# Fitting a minibinder to a B box-type domain protein

A tryptophan sits in a loop at this binding site, its broad ring flanked by a short helix and several strands. The target is a B box-type domain-containing protein from Planctomycetia, and the binder is a 63-residue miniprotein. All structures and effects here come from computation, not experiment.

Target: MTPVCQNCSARYGELLRSERWRAYRCQTCDTESCELCVASEDQGNHIAFLRCPNCGGDSLDALDLRDRHSIFTSIEHLDSFDVGIALPWVTWSVYPRRTETLIHKALPKLSDYGPRFGLLNEDDAKVRSYLAKAFPDHFNCDVPQGSGVLIWIADGTPLQCAGGPNVTEYEILKTSRSLWSAAAN

Starting binder: GRKIIKVSKDEYFKLMYELRKEIVDILIIDEDDDGTLTFYLYLKKSTYLIIPTPDHAYISQIR

This is the structural model for those sequences.
């Protein structure tokens, strides 16, 4: 079943706004609407707020539609990455979301390598243990970091951890090309 | 006006971690030329505007 916004009829895989997969369900009337339809903009210094476009209610549940499609890559699945990038992800940090946006811009420019991309659930203790074992200077097995760092993989092996809150698309491209060209030897 | 709370970066991360199960969504609404983000933090009954700089975060309750 392909989810659609019940206010504007746009399909969530076809929305052109920052490649987001968010919908909101109104707790009053159960209408599911996209983030464009629930948001309103104040012309003054007041900040936009969310309201249901059907009933005006302000009790909205955010739905990450990627959760409905099993967006997380398991640690075991990383073994299948000939080359790829993993992103430790938590819902409560802005930085993985920013980094994900940059990855989506970078991946088409790396298509000759055939890279895989996966989100790792950093709120999962098993994932944190894997990350802390591979990169103990960047991860803590007890506390998720939510920093937006990236992990480069070749032949199923994590090679490098880099990036973070200020990572750029250029840095992603440069690091990928350097690591994956060297791994081909 | 709206109250703006200034917290250290360490306290900001602690607050976000403590609130993690209450967070409905995060929406980035701006990034300036210096890379400073502005985003909405949506909780079940409230909404905050947050600007995390390198040393501090500025937090304002909207709803």
């Amino acid at each position: 079943m392909t989810p659609v916004c019940q206010n504007c009829s746009a399909r969530y895989g076809e929305l052109l706004r920052s490649e987001r997969w968010r919908a909101y369900r109104c707790q009053t009337c159960d209408t599911e609407s996209c983030e464009l339809c629930v948001a309103s903009e104040d012309q003054g210094n007041h900040i936009a707020f969310l309201r249901c476009p059907n009933c005006g209610g302000d009790s909205l549940d955010a739905l990450d539609l990627r959760d409905r499609h099993s967006i997380f890559t398991s640690i075991e699945h990383l073994d299948s990455f000939d080359v790829g990038i993993a992103l430790p992800w938590v819902t409560w940090s802005v930085y993985p979301r920013r980094t994900e946006t940059l990855i989506h811009k970078a991946l088409p420019k790396l298509s000759d390598y055939g890279p895989r991309f996966g989100l790792l659930n950093e709120d999962d203790a098993k994932v944190r243990s894997y990350l802390a074992k591979a990169f103990p200077d960047h991860f803590n097995c007890d506390v998720p970091q939510g920093s937006g760092v990236l992990i480069w993989i070749a032949d199923g092996t994590p090679l490098q951890c880099a990036g973070g809150p200020n990572v750029t698309e250029y840095e992603i491209l440069k690091t990928s090309r350097s690591l994956w060209s060297a791994a081909a030897n | 006006g709206r109250k703006i709370i200034k917290v250290s970066k360490d306290e900001y991360f602690k607050l976000m971690y403590e609130l993690r199960k209450e967070i409905v969504d995060i929406l980035i609404i701006d990034e300036d030329d210096d890379g400073t983000l502005t985003f909405y933090l949506y909780l079940k009954k409230s909404t905050y505007l947050i600007i995390p700089t390198p040393d501090h975060a500025y937090i304002s309750q909207i709803r």

At the start, the binder's first helix lies against that tryptophan, target W92, while its strands meet target V94 and arginines R22, R97 and R98. Each variant is made from, and compared with, the best design so far: the incumbent.

## I28E and L37D

Q: Would I28E with L37D be a gain or a loss for binding?

A: A predicted loss. Both strand residues originally touch target V94 and R98, with L37 also reaching Y95. The variant cannot be placed reliably, perhaps because carboxylates suit this greasy patch poorly despite the nearby arginine.

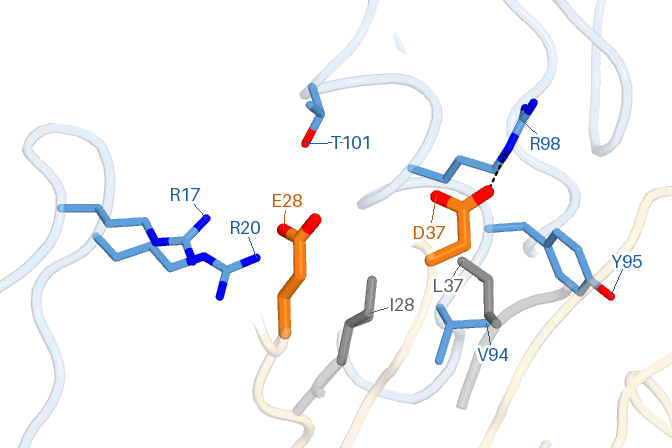
I28E and L37D near target V94, Y95 and R98, with old side chains gray, new ones orange and target residues blue. The close-ups each come from a single predicted structure, whose polar contacts are dashed; the text counts only contacts that most of the models share.

## Y42R

Q: Is Y42R positive, negative or null for affinity?

A: Negative, the model suggests. This strand tyrosine rests against target L50, and with arginine no dependable binding arrangement emerges. A flexible, charged chain may be a poor substitute beside a leucine.

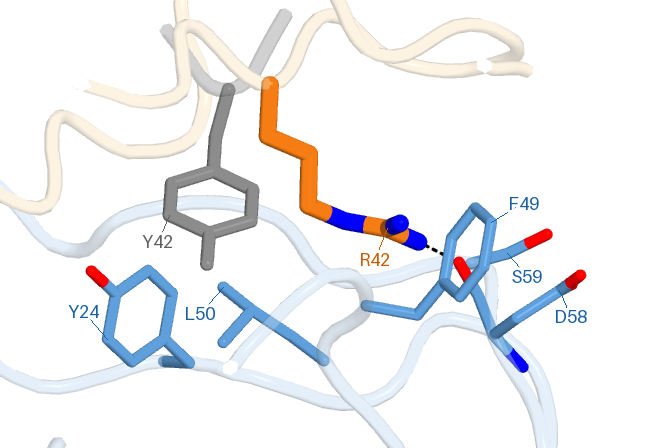
Y42R with target Y24, F49 and L50.

## G1S and F39Y

Q: Will the target be bound less tightly after G1S and F39Y?

A: No, more tightly by prediction, and this becomes the incumbent. Position 1 has no stable contact either way, and strand position 39 still touches target V94. Binder R63 picks up target F49 while binder L27 leaves target R22. These contacts do not reveal which change helps.

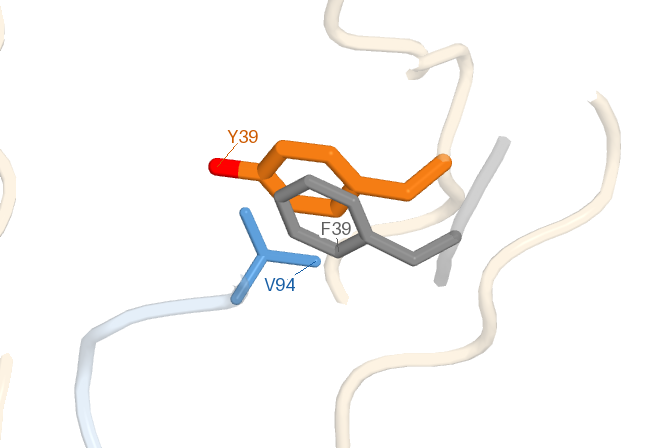
F39Y with target V94.

## F13Y

Q: What is the impact of F13Y on binding strength?

A: Predicted strength increases, and the change is kept. In the incumbent, this helix ring touches target W92, V143 and P144. Tyrosine retains W92 and V143 and hydrogen-bonds to the P144 backbone. That bond may explain the gain, although the binder also shifts and its R63 loses a salt bridge to target D58.

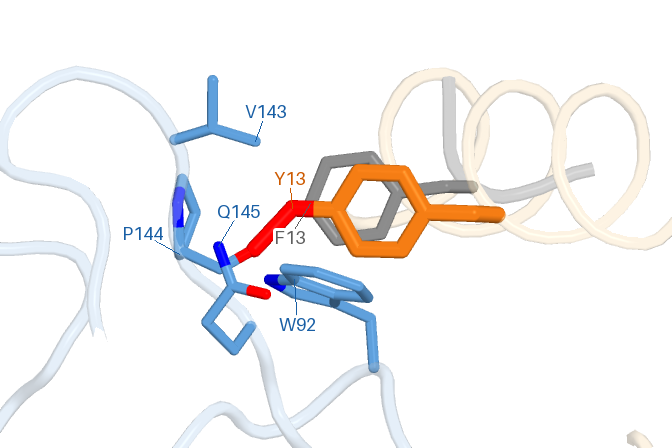
F13Y with target W92, V143 and P144.

## Y39F and R63M

Q: Would Y39F with R63M be a gain or a loss?

A: A large predicted loss. Position 39 still touches target V94, and neither residue at 63 has a lasting contact. The binder moves, and its Y13 loses target W92 and the P144 bond. The local contacts do not explain why.

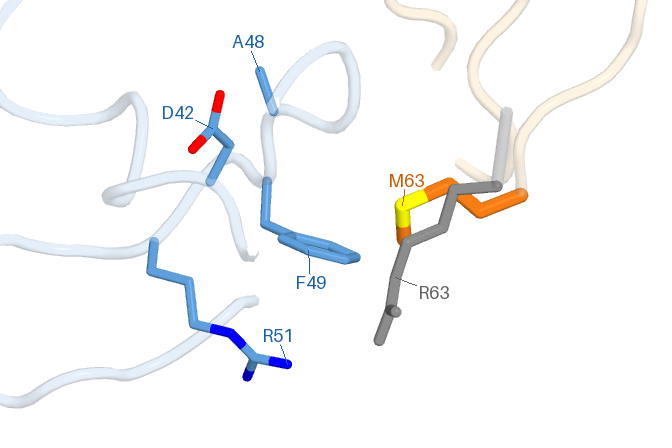
R63M with target A48, F49 and R51.

## Y42F

Q: How does Y42F rate for affinity: positive, negative or null?

A: Most likely negative, as modelled. Tyrosine touches target I47 in this incumbent, whereas phenylalanine meets Y24, L50 and A62. The binder shifts, and its Y13 again loses target W92 and the P144 bond. The hydroxyl may help set the binder's position.

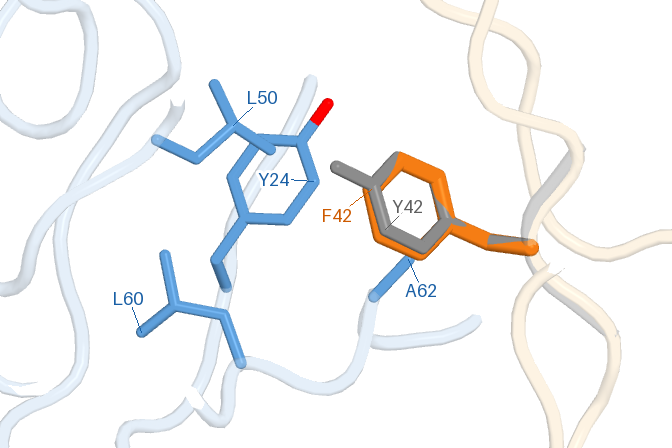
Y42F with target Y24, L50 and A62, the old binder overlaid on the new pose.

## R20K, S46A and P52L

Q: Will the target be held less tightly after R20K, S46A and P52L?

A: No, it is predicted to be held far more tightly, and all three carry forward. Helix position 20 stays against target W92, and position 46 remains without a steady partner. Strand residue P52 only grazes target Y95, but leucine settles against it.

Binder Y13 trades target W92 and the P144 bond for a hydrogen bond to Y95. Binder I23 gains target T91, binder K45 gains target D61, and binder M16 leaves W92. Better coverage of Y95 is a plausible cause, but no change is isolated.

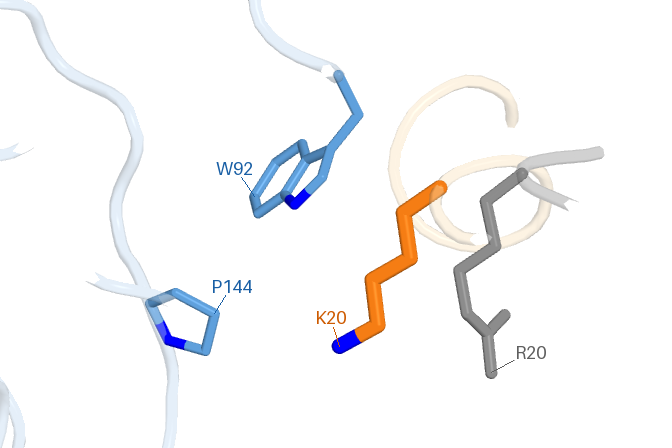
R20K with target W92 and P144.

## I23V, L27I and K45D

Q: What do I23V, L27I and K45D do to binding strength?

A: Computed strength decreases. In the binder's loops, the shorter V23 keeps target W92 but loses T91, and D45 gives up lysine's salt bridge to target D61. Position 27 has no regular contact either way. The binder shifts, and its Y13 returns from target Y95 to W92 and P144.

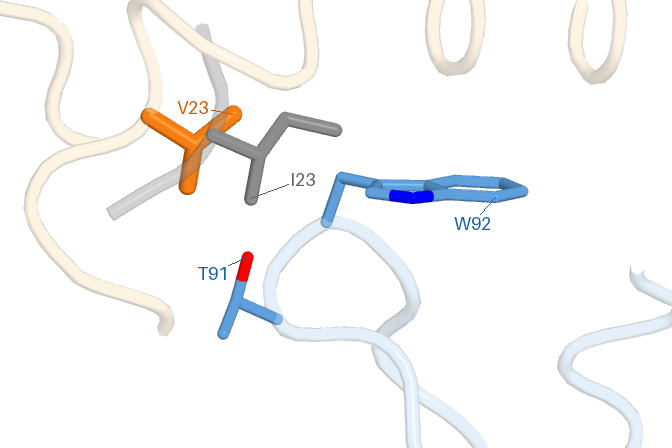
I23V with target T91 and W92.

## I23W

Q: Would I23W be a gain or a loss?

A: A large loss, by prediction. Tryptophan keeps target T91 and W92 and adds S93, but binder I26 loses both W92 and S93, and binder Y13 loses its bond to target Y95. The bulky ring seems to crowd out a well-placed neighbor.

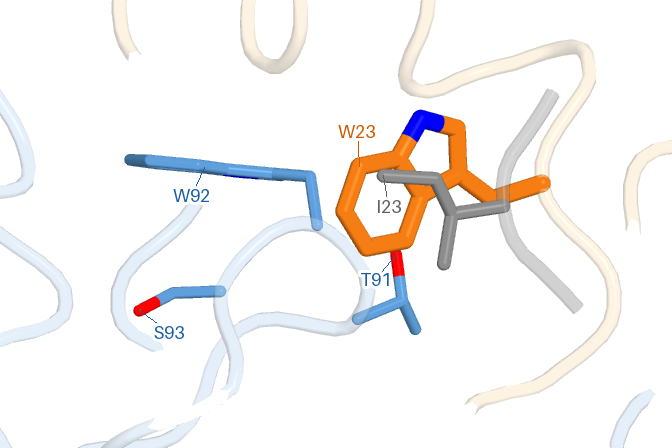
I23W with target T91, W92 and S93.

## Y17R and K45D

Q: Are Y17R and K45D together positive, negative or null for affinity?

A: Strongly negative, according to the model. Helix position 17 still touches target W92, but D45 loses target D61. The binder moves, separating its Y13, I23 and V24 from target Y95, T91 and D64 respectively, or in Y13's case at least breaking the hydrogen bond.

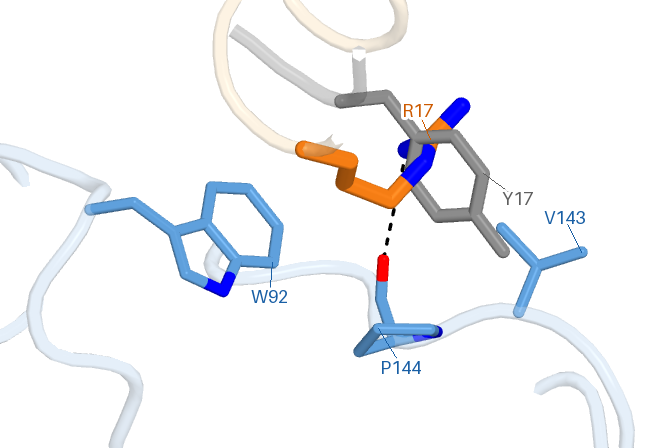
Y17R with target W92, V143 and P144.

## Y17R, L27I and K45D

Q: Will binding be less tight after Y17R, L27I and K45D?

A: Yes, it is expected to be less tight. R17 keeps target W92 and now hydrogen-bonds to the P144 backbone, while I27 brushes target A39 and L50. D45 again loses target D61, and the binder shifts. Adding L27I seems to soften the previous loss without reversing it.

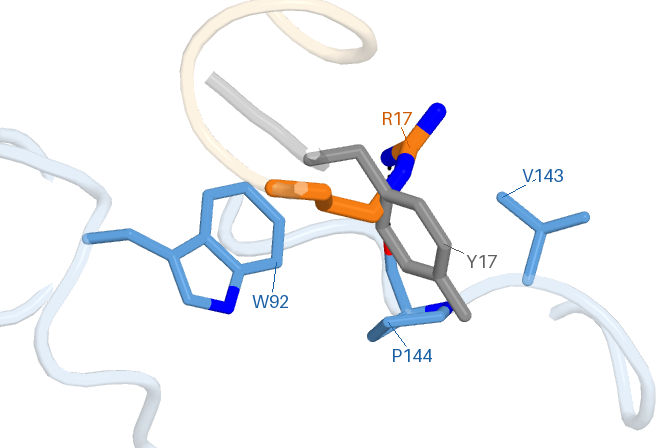
Y17R with target W92, V143 and P144.

## D25L and K44F

Q: What is the impact of D25L and K44F on binding strength?

A: Predicted strength falls sharply. Strand residue D25 forms salt bridges with target R22, R66 and R97, while loop residue K44 touches target D61 and bonds backbone to backbone with A62. The variant has no trustworthy placement. Leucine cannot balance those arginines, though either change could be responsible.

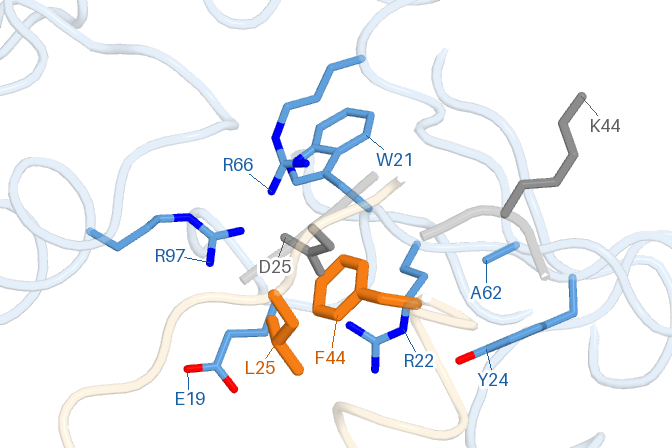
D25L and K44F with target R22, A62, R66 and R97, the variant overlaid on the earlier pose.

## Y17R and Y42I

Q: Would Y17R with Y42I be a gain or a loss?

A: A large computed loss. R17 stays against target W92. The incumbent's Y42 hydrogen-bonds to target R22 and touches I47, whereas isoleucine finds no stable partner and the binder shifts. It probably lacks the reach and polar tip that this spot favors.

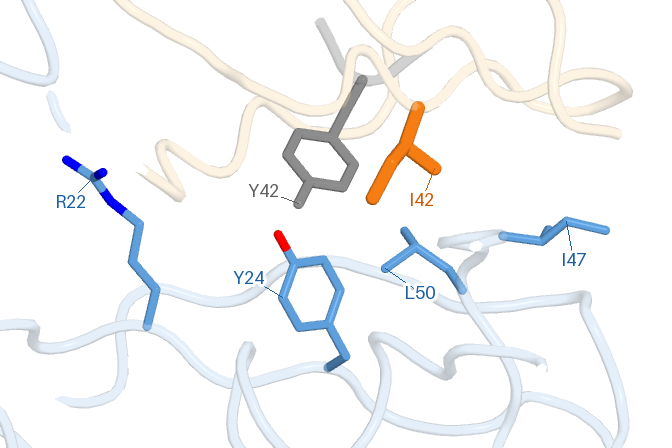
Y42I with target R22, Y24, I47 and L50.

## K20R and Y42I

Q: How do K20R and Y42I rate for affinity?

A: Negative, the prediction says. Position 20 keeps target W92, while I42 exchanges target R22 and I47 for Y24 and L50. Binder K44 loses target D61 and its backbone bond to A62. The new greasy contacts apparently do not compensate.

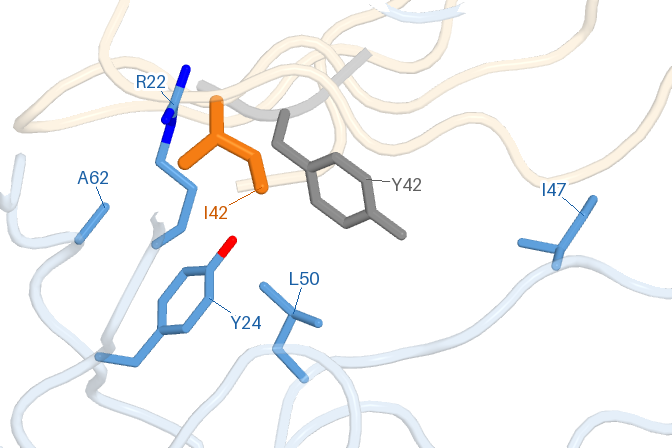
Y42I with target R22, Y24, I47 and L50.

## K45D

Q: Will the target be bound less tightly after K45D alone?

A: Yes, far less tightly in the model. The salt bridge to target D61 disappears, the binder shifts, and its Y13 loses the bond to target Y95. Putting one carboxylate near another probably turns attraction into repulsion, consistent with the losses in every variant carrying K45D.

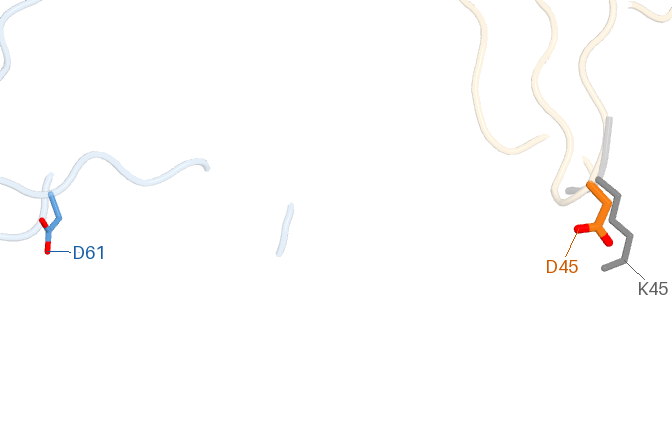
K45D with target D61.

## Y12H, I23V and K44E

Q: How do Y12H, I23V and K44E affect binding strength?

A: Modelled strength drops steeply. Helix residue Y12 only skims target V94, whereas histidine hydrogen-bonds to Y95, a bond that binder Y13 loses. V23 gives up target T91. As the binder shifts, E44 leaves target D61 and A62 and merely grazes E41. Another acid near D61 may be unwelcome, but the blame cannot be divided.

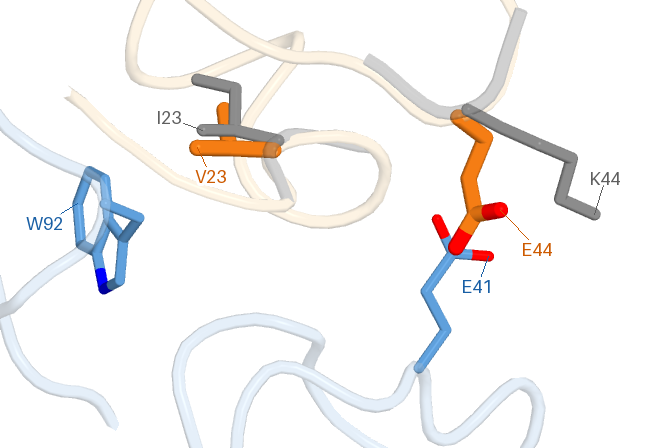
I23V and K44E with target E41 and W92, the old binder overlaid on the new pose.

## E31N and L37Q

Q: Would E31N with L37Q be a gain or a loss?

A: A large predicted loss. Strand residue E31 forms a salt bridge with target R98, and L37 covers V94, Y95 and R98. With neutral amides in their place, the binder's location becomes uncertain. Losing the charge, the greasy contact or both could account for it.

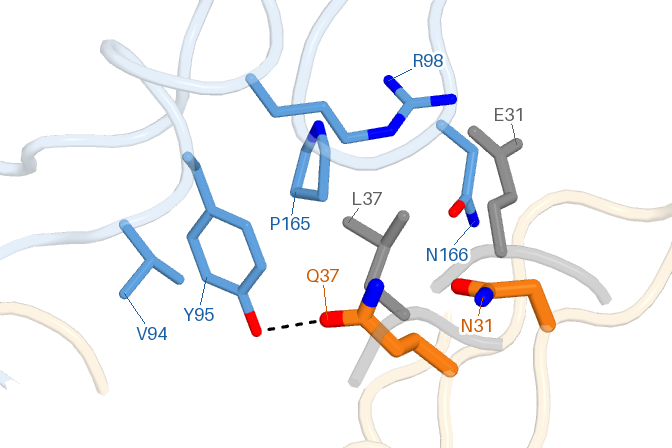
L37Q and E31N with target V94, Y95 and R98.

## D25E, Y40F and Y42M

Q: Are D25E, Y40F and Y42M positive, negative or null for affinity?

A: Strongly negative, as computed. The longer E25 keeps its salt bridge to target R97, loses R22 and R66, and approaches the like-charged E35. F40 loses target I47, M42 trades target R22 and I47 for L50, and the binder shifts. Even conservative changes can apparently upset the geometry when combined.

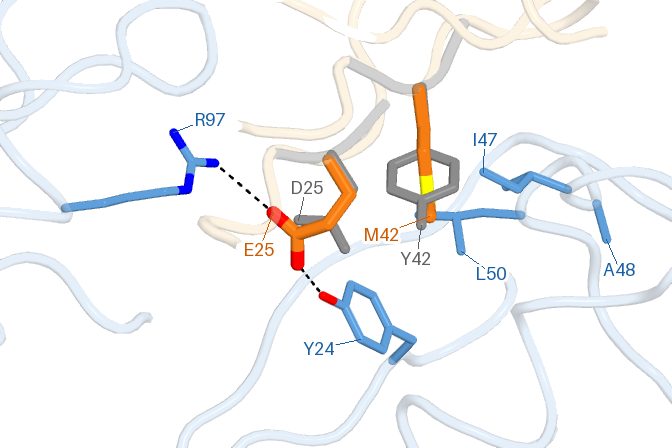
D25E and Y42M with target I47, L50 and R97, the old binder overlaid on the new pose.

## What this target wants

The best design carries G1S, F13Y, R20K, F39Y, S46A and P52L. It is predicted to bind far better than the start, with a confidently modelled interface.

Final binder: SRKIIKVSKDEYYKLMYELKKEIVDILIIDEDDDGTLTYYLYLKKATYLIILTPDHAYISQIR

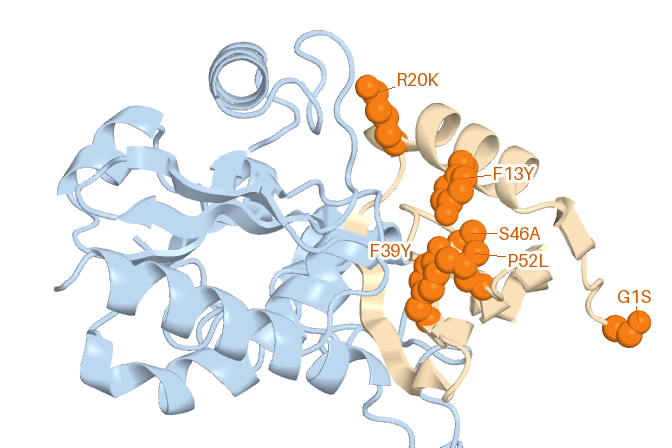
The final complex, with the target pale blue, the binder pale orange and side chains that differ from the start as orange spheres.

The predictions favor hydrophobic cover over target W92, V94 and Y95. Binder Y17, K20, I23 and I26 surround W92, while I28, L37 and Y39 meet V94. Binder L52 and Y13 meet target Y95, and tyrosine outperforms phenylalanine at 13.

Around this patch, they favor complementary charges: binder D25 among target R22, R66 and R97, binder E31 beside target R98, and binder K45 beside target D61. At binder position 42 they favor tyrosine, whose ring and hydroxyl engage target I47 and R22.

The clearest things to avoid, each tested alone, are aspartate at binder position 45, tryptophan at 23, and arginine or phenylalanine at 42. Polar replacements at 28 and 37, and removing the charges at 25, 31 or 44, also fare badly in the predictions, though they are tested only in combination.